# Fitting a minibinder to a bacterial DUF4160 protein

Let's begin with the surface the binder covered: an alanine-rich helix dotted with acidic residues, and the loops beside it. That surface belongs to our target, a bacterial DUF4160 domain-containing protein.

Here is the target: MPENLGNDMADCTGIYHANVESGQGKGREMPSISMFYGLIVYMYFGDNRQHKLPHIHVRYQDEEVIVSIPDGNVLKGRIPPAKMKLLQAWIELHKEELVADWALAAAGEQPYKIDPLR

And here is the starting minibinder, 93 residues long: MKEALIANSKEELIELHKKHDVDVLATIRLPVRDENGEKFYLAIFIMRDKKDGKIKLMVYRANRNIIFTKEEIKELKEFGIFVKNGKFFYDEN

Every structure and binding outcome you'll meet was computed, and none was measured.

The binder's first helix lay against the target helix, which runs from E96 to A107. Its second strand followed the target loop around H51 and K52, while its third and fourth strands covered the helix's far end. Each variant was made from the best design so far and compared with it.

## L13V + R33E

The complex between the target and the L13V + R33E variant was predicted to be tighter than the starting one. In the binder's first helix, L13 had rested on target A100 and A103. The smaller valine kept both and added V99, while binder Y41 picked up target G108. Position 33, on the second strand, had no lasting contact before or after. It's tempting to credit the valine, but the two came together, and both were carried forward.

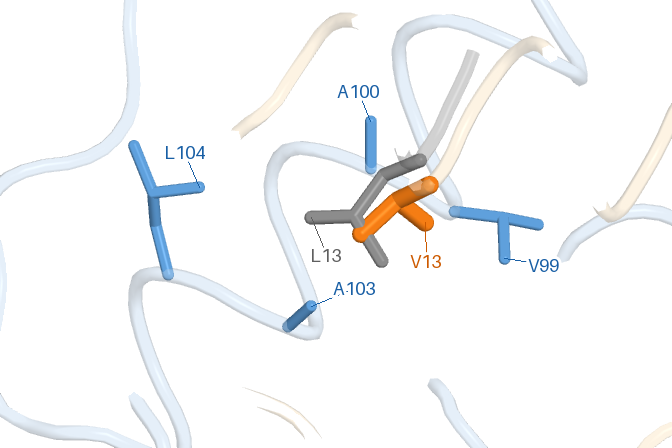
L13V beside target V99, A100, A103 and L104, with the old side chain gray, the new one orange and target residues blue. The close-ups each come from a single predicted structure, whose polar contacts are dashed; the description keeps to bonds found in a majority of the models.

## K10R

With K10R in place, the best design so far was outperformed as a predicted binder. The lysine, in the first helix, had touched only target Y112. Arginine kept that contact, reached L104 and formed salt bridges with E97 and D101, and binder I14 also met target E97. Arginine's broad, charged tip probably spanned the two acids in a way lysine's did not. This replacement stayed.

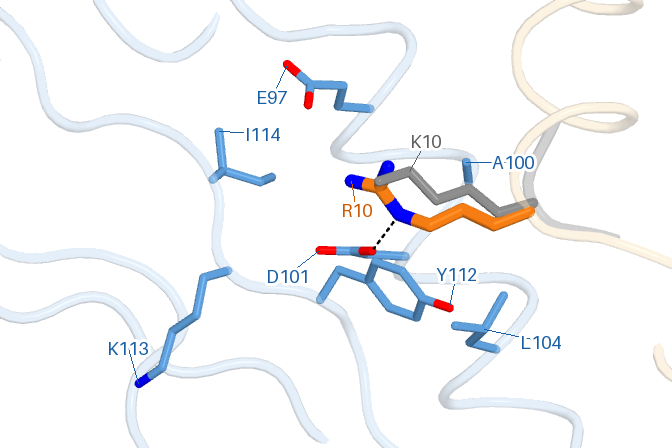
K10R among target residues including E97, D101, L104 and Y112.

## V24W + Y41E

In silico, the affinity of V24W + Y41E declined steeply relative to the best design so far. On the second strand, tryptophan touched target P54, P70 and V99, but the binder shifted and its Y60 lost target L104. On the third strand, glutamate still met target A107, as tyrosine had. Either the added bulk or a charge against a nonpolar surface could have been responsible, and neither was kept.

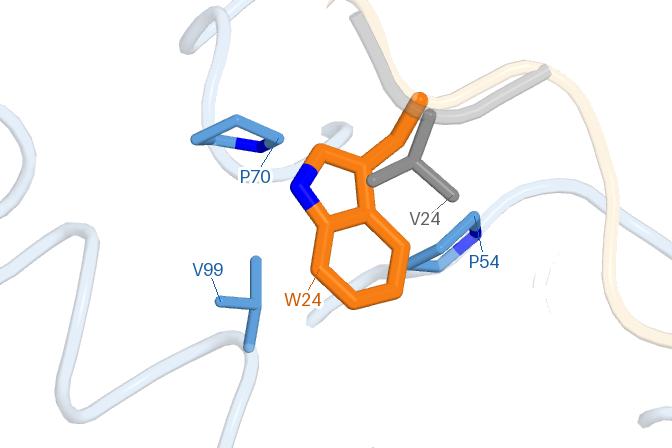
V24W with target P54, P70 and V99, the old binder overlaid on the new pose.

## H17M + A62G

The H17M + A62G variant was expected to bind more avidly than the best design so far. H17, in the first helix, had leaned on target V99; methionine lay against both V99 and E96, a plausible fit for a flexible, nonpolar chain. Loop position 62 had no regular partner either way. Some contacts disappeared, including binder R61's salt bridge to target E109 and binder V13's contact with target A103. Even so, the pair went forward.

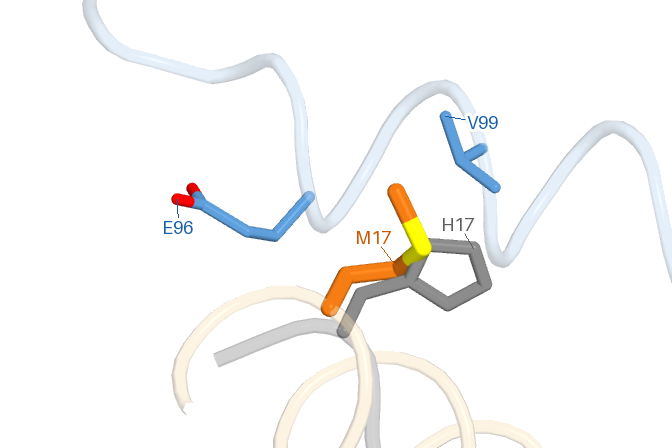
H17M next to target E96 and V99.

## E75I

With E75I made, predicted binding was comparable. The glutamate, in the binder's second helix, had only grazed target Q50, and isoleucine found no stable contact. There was apparently little to lose or gain, and E75 remained.

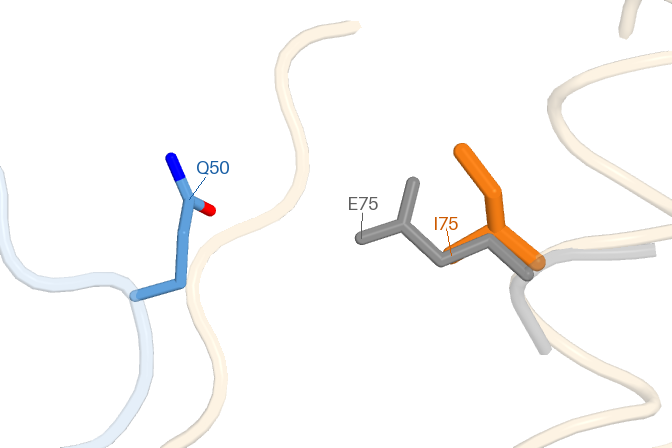
E75I near target Q50.

## V13P + M17F

The modelled complex with V13P + M17F was far weaker than that of the best design so far. Proline traded target V99 for A103, and phenylalanine traded E96 for A100. The binder moved, and its R10 gave up target E97 and D101 for a salt bridge with E109. Proline lacks the backbone hydrogen that a helix relies on, so it may have distorted the first helix, though the phenylalanine could have contributed. Both were dropped.

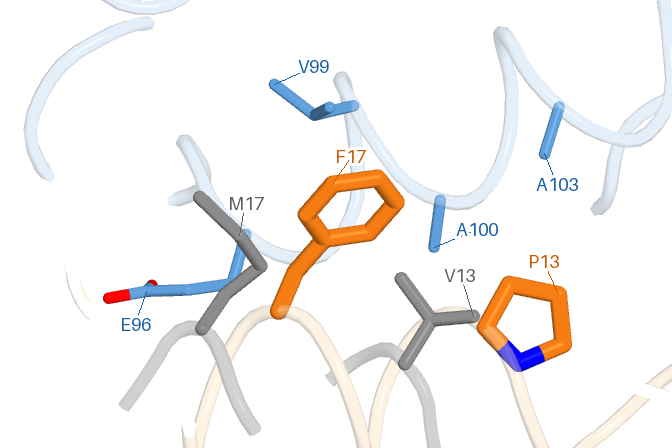
V13P + M17F against target E96, V99, A100 and A103.

## R29I + Y60F

Against R29I + Y60F, the best design so far remained the better predicted binder. R29, on the second strand, had hydrogen-bonded to the backbone of target A105 and A106 and paired its own backbone with Q50. Isoleucine retained only the contact with target F45. On the fourth strand, removing Y60's hydroxyl cost the hydrogen bond to target E109, and the binder's position changed too. Either set of lost bonds might explain the decline.

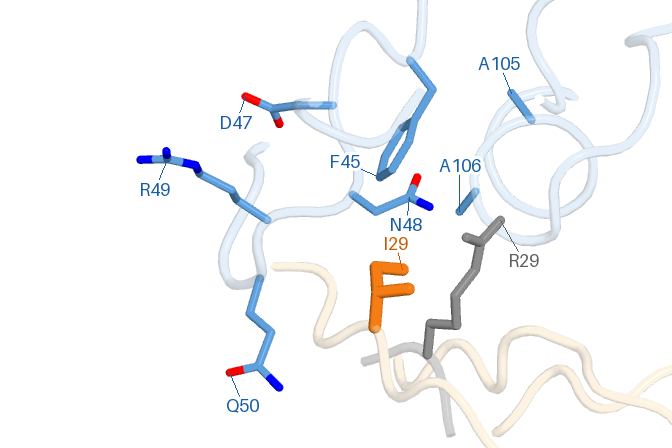
R29I with target residues including F45, Q50, A105 and A106.

## V24S + R29M

Computed affinity fell sharply for V24S + R29M. Serine held target P70 but let go of P54. Methionine settled against target F45, W102 and A106 without arginine's hydrogen bonds. As the binder shifted, its T27 also lost hydrogen bonds to target K52 and W102, suggesting that the pair had unseated the second strand. It was set aside.

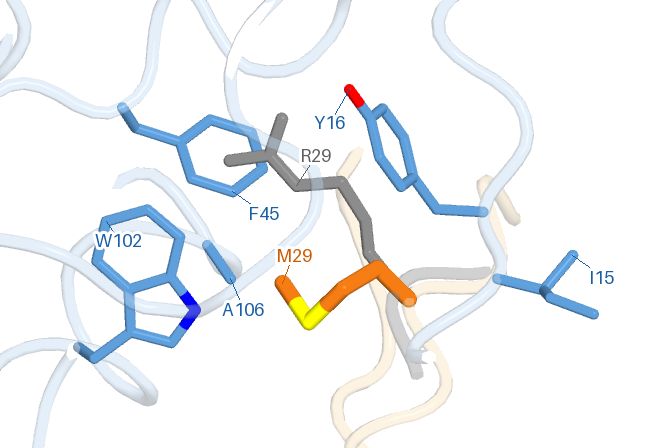
R29M with target residues including F45, W102 and A106, the old binder overlaid on the new pose.

## I55L + N63D

The I55L + N63D variant was expected to bind much less avidly than the best design so far. I55, on the fourth strand, had no consistent partner, whereas leucine touched target M1. Loop position 63 had none in either form. These contacts don't explain the result. Neither replacement was kept.

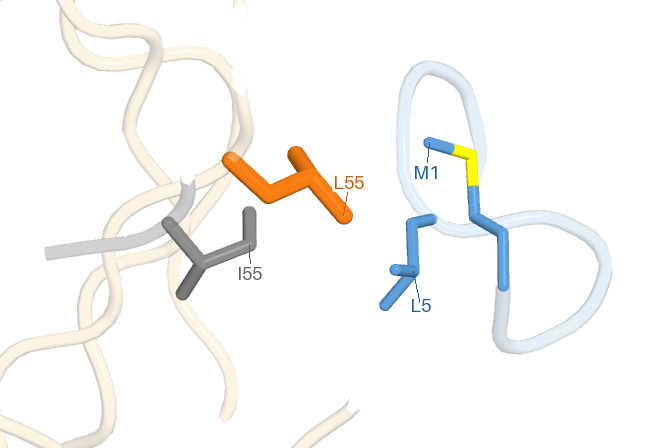
I55L with target M1 and L5.

## R10Q

Once R10Q was made, predicted binding was far poorer. Glutamine still lay against target L104 and Y112 but, being neutral, could not form the salt bridges to E97 and D101. That points to charge as an important part of arginine's contribution, and R10 stayed.

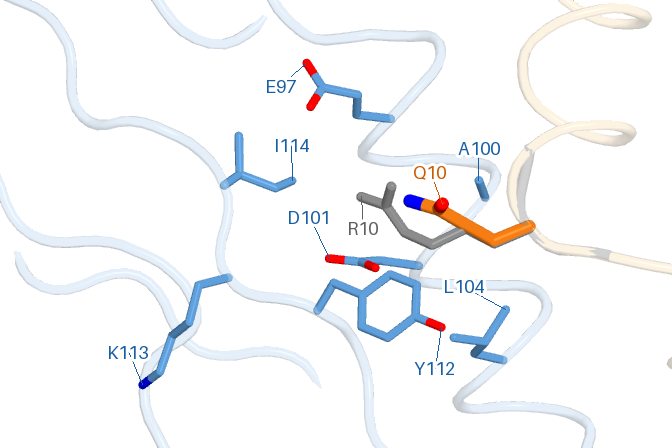
R10Q facing target residues including E97, D101, L104 and Y112.

## M17Y + F79L

The modelled complex with M17Y + F79L was about as tight as that of the best design so far. Tyrosine covered target E96 and V99, just as methionine had. In the second helix, F79 had rested on target H51, while leucine merely brushed H51 and L5. The pair seemed tolerated but was not adopted.

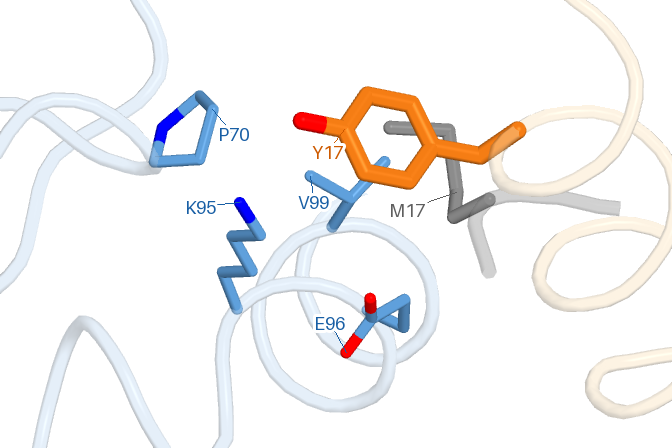
M17Y beside target P70, K95, E96 and V99.

## V24D + P31Y

Against V24D + P31Y, the best design so far stayed much the better predicted binder. Aspartate left target P54 and P70 and only skimmed V99. The binder moved, and its Y60 lost the hydrogen bond to target E109. Position 31, further along the second strand, made no lasting contact as either residue. A charge probably suited those nonpolar proline rings poorly, although we can't separate the two replacements.

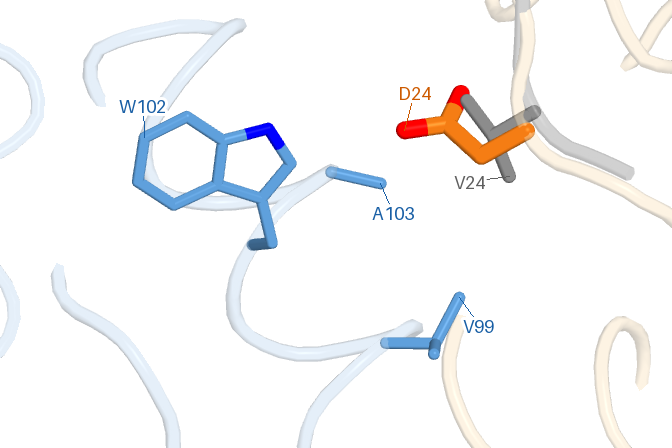
V24D with target V99, W102 and A103, the old binder overlaid on the new pose.

## F79I

In silico, the affinity of F79I was on par with the best design so far. Isoleucine lost the contact with target H51, so that contact seems to have contributed little. With nothing gained, F79 remained.

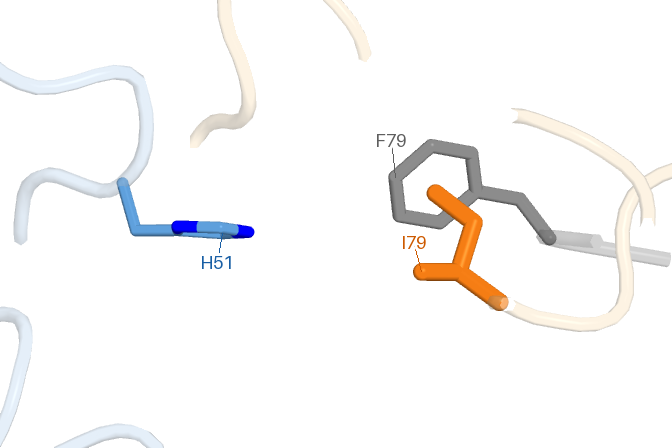
F79I near target H51.

## R10M

The R10M variant was expected to bind far less avidly than the best design so far, and it was discarded. Methionine kept target A100 and Y112 but lost L104 and both salt bridges, and binder Y60 parted from target E109. A long side chain without the charge was apparently not enough.

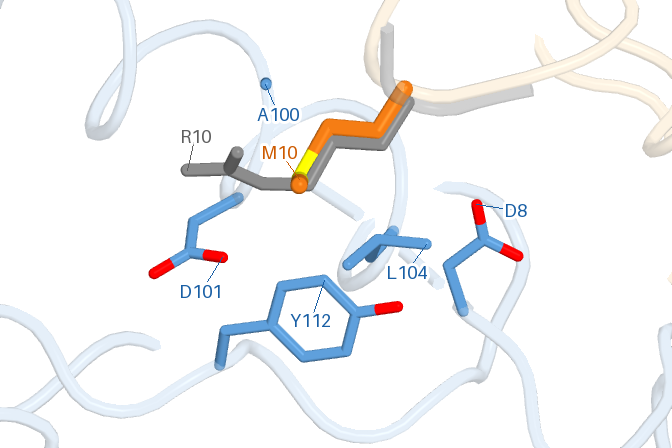
R10M with target residues including A100, D101, L104 and Y112, the old binder overlaid on the new pose.

## R29K

With R29K made, predicted binding was much poorer, and arginine stayed. The variant could not be placed reliably on the target, so its contacts are unknown. Because lysine preserved the charge, I'd infer that arginine's reach and multiple hydrogen-bond donors mattered at the backbone of target A105 and A106.

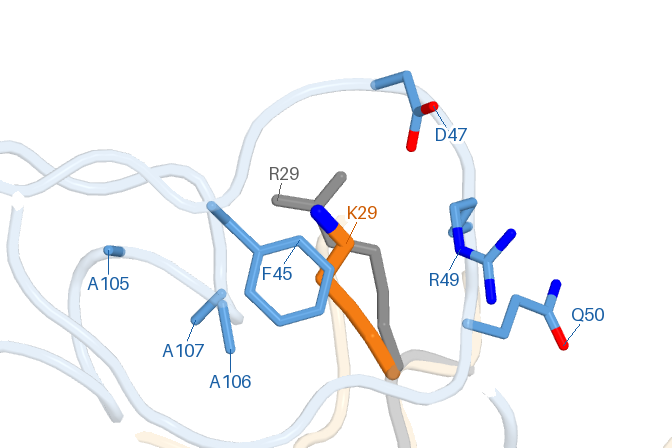
R29K overlaid on the earlier design's pose, with target residues including F45, Q50, A105 and A106.

## K18T

The complex with K18T was predicted to be far weaker than that of the best design so far. K18, in the first helix, had lain against target E96; with threonine, no trustworthy arrangement emerged. Losing a long, positive chain beside an acid may have hurt, as may threonine's poor fit in helices, but the contacts can't settle it. K18 was retained.

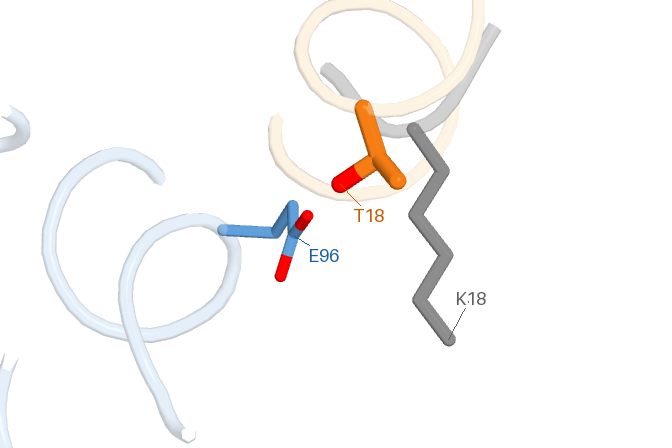
K18T overlaid on the earlier design's pose, beside target E96.

## R10A

Against R10A, the best design so far remained by far the better predicted binder. Alanine touched target A100 and L104 but lost Y112 and both salt bridges. Binder K18 gained a salt bridge to target E96, which evidently did not make up the difference.

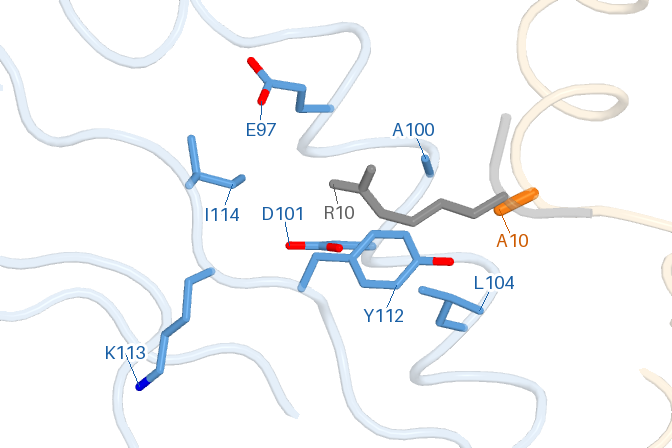
R10A among target residues including E97, A100, D101, L104 and Y112.

## L13V + R33E + K10R + H17M + A62G

These replacements together gave the best design overall, with a confidently modelled interface and predicted binding far better than at the start.

Here is its sequence: MKEALIANSREEVIELMKKHDVDVLATIRLPVEDENGEKFYLAIFIMRDKKDGKIKLMVYRGNRNIIFTKEEIKELKEFGIFVKNGKFFYDEN

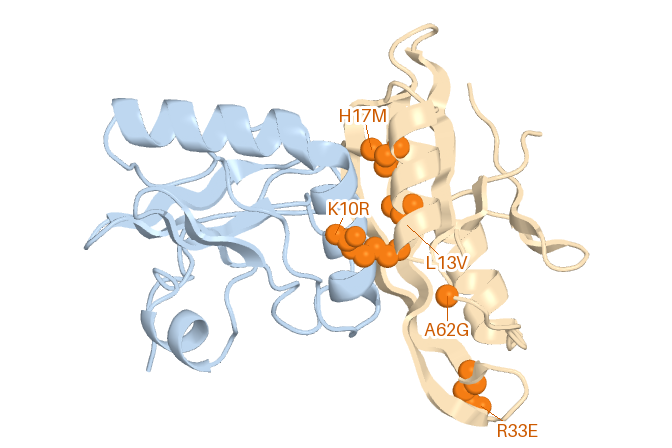
The whole final complex, with the target pale blue, the binder pale orange and the side chains that differ from the start as orange spheres.

So what does this target want from a binder? The predictions favored two arginines most clearly: R10, bridging target E97 and D101, and R29, hydrogen-bonding to the backbone of target A105 and A106. Lysine matched neither.

They also favored modest nonpolar side chains, with V13 and M17 around target V99, and V24 against target P54 and P70, though that evidence came from paired replacements and tyrosine seemed acceptable at 17. The favored design kept the long K18 beside target E96, along with T27 and Y60 as hydrogen-bond partners for target W102 and E109. Binder positions 75 and 79 were more forgiving.

On these predictions, you'd avoid neutral residues at 10, anything but arginine at 29, and threonine at 18. You'd also be wary of proline in the first helix, and of anything bulky, polar or charged at 24.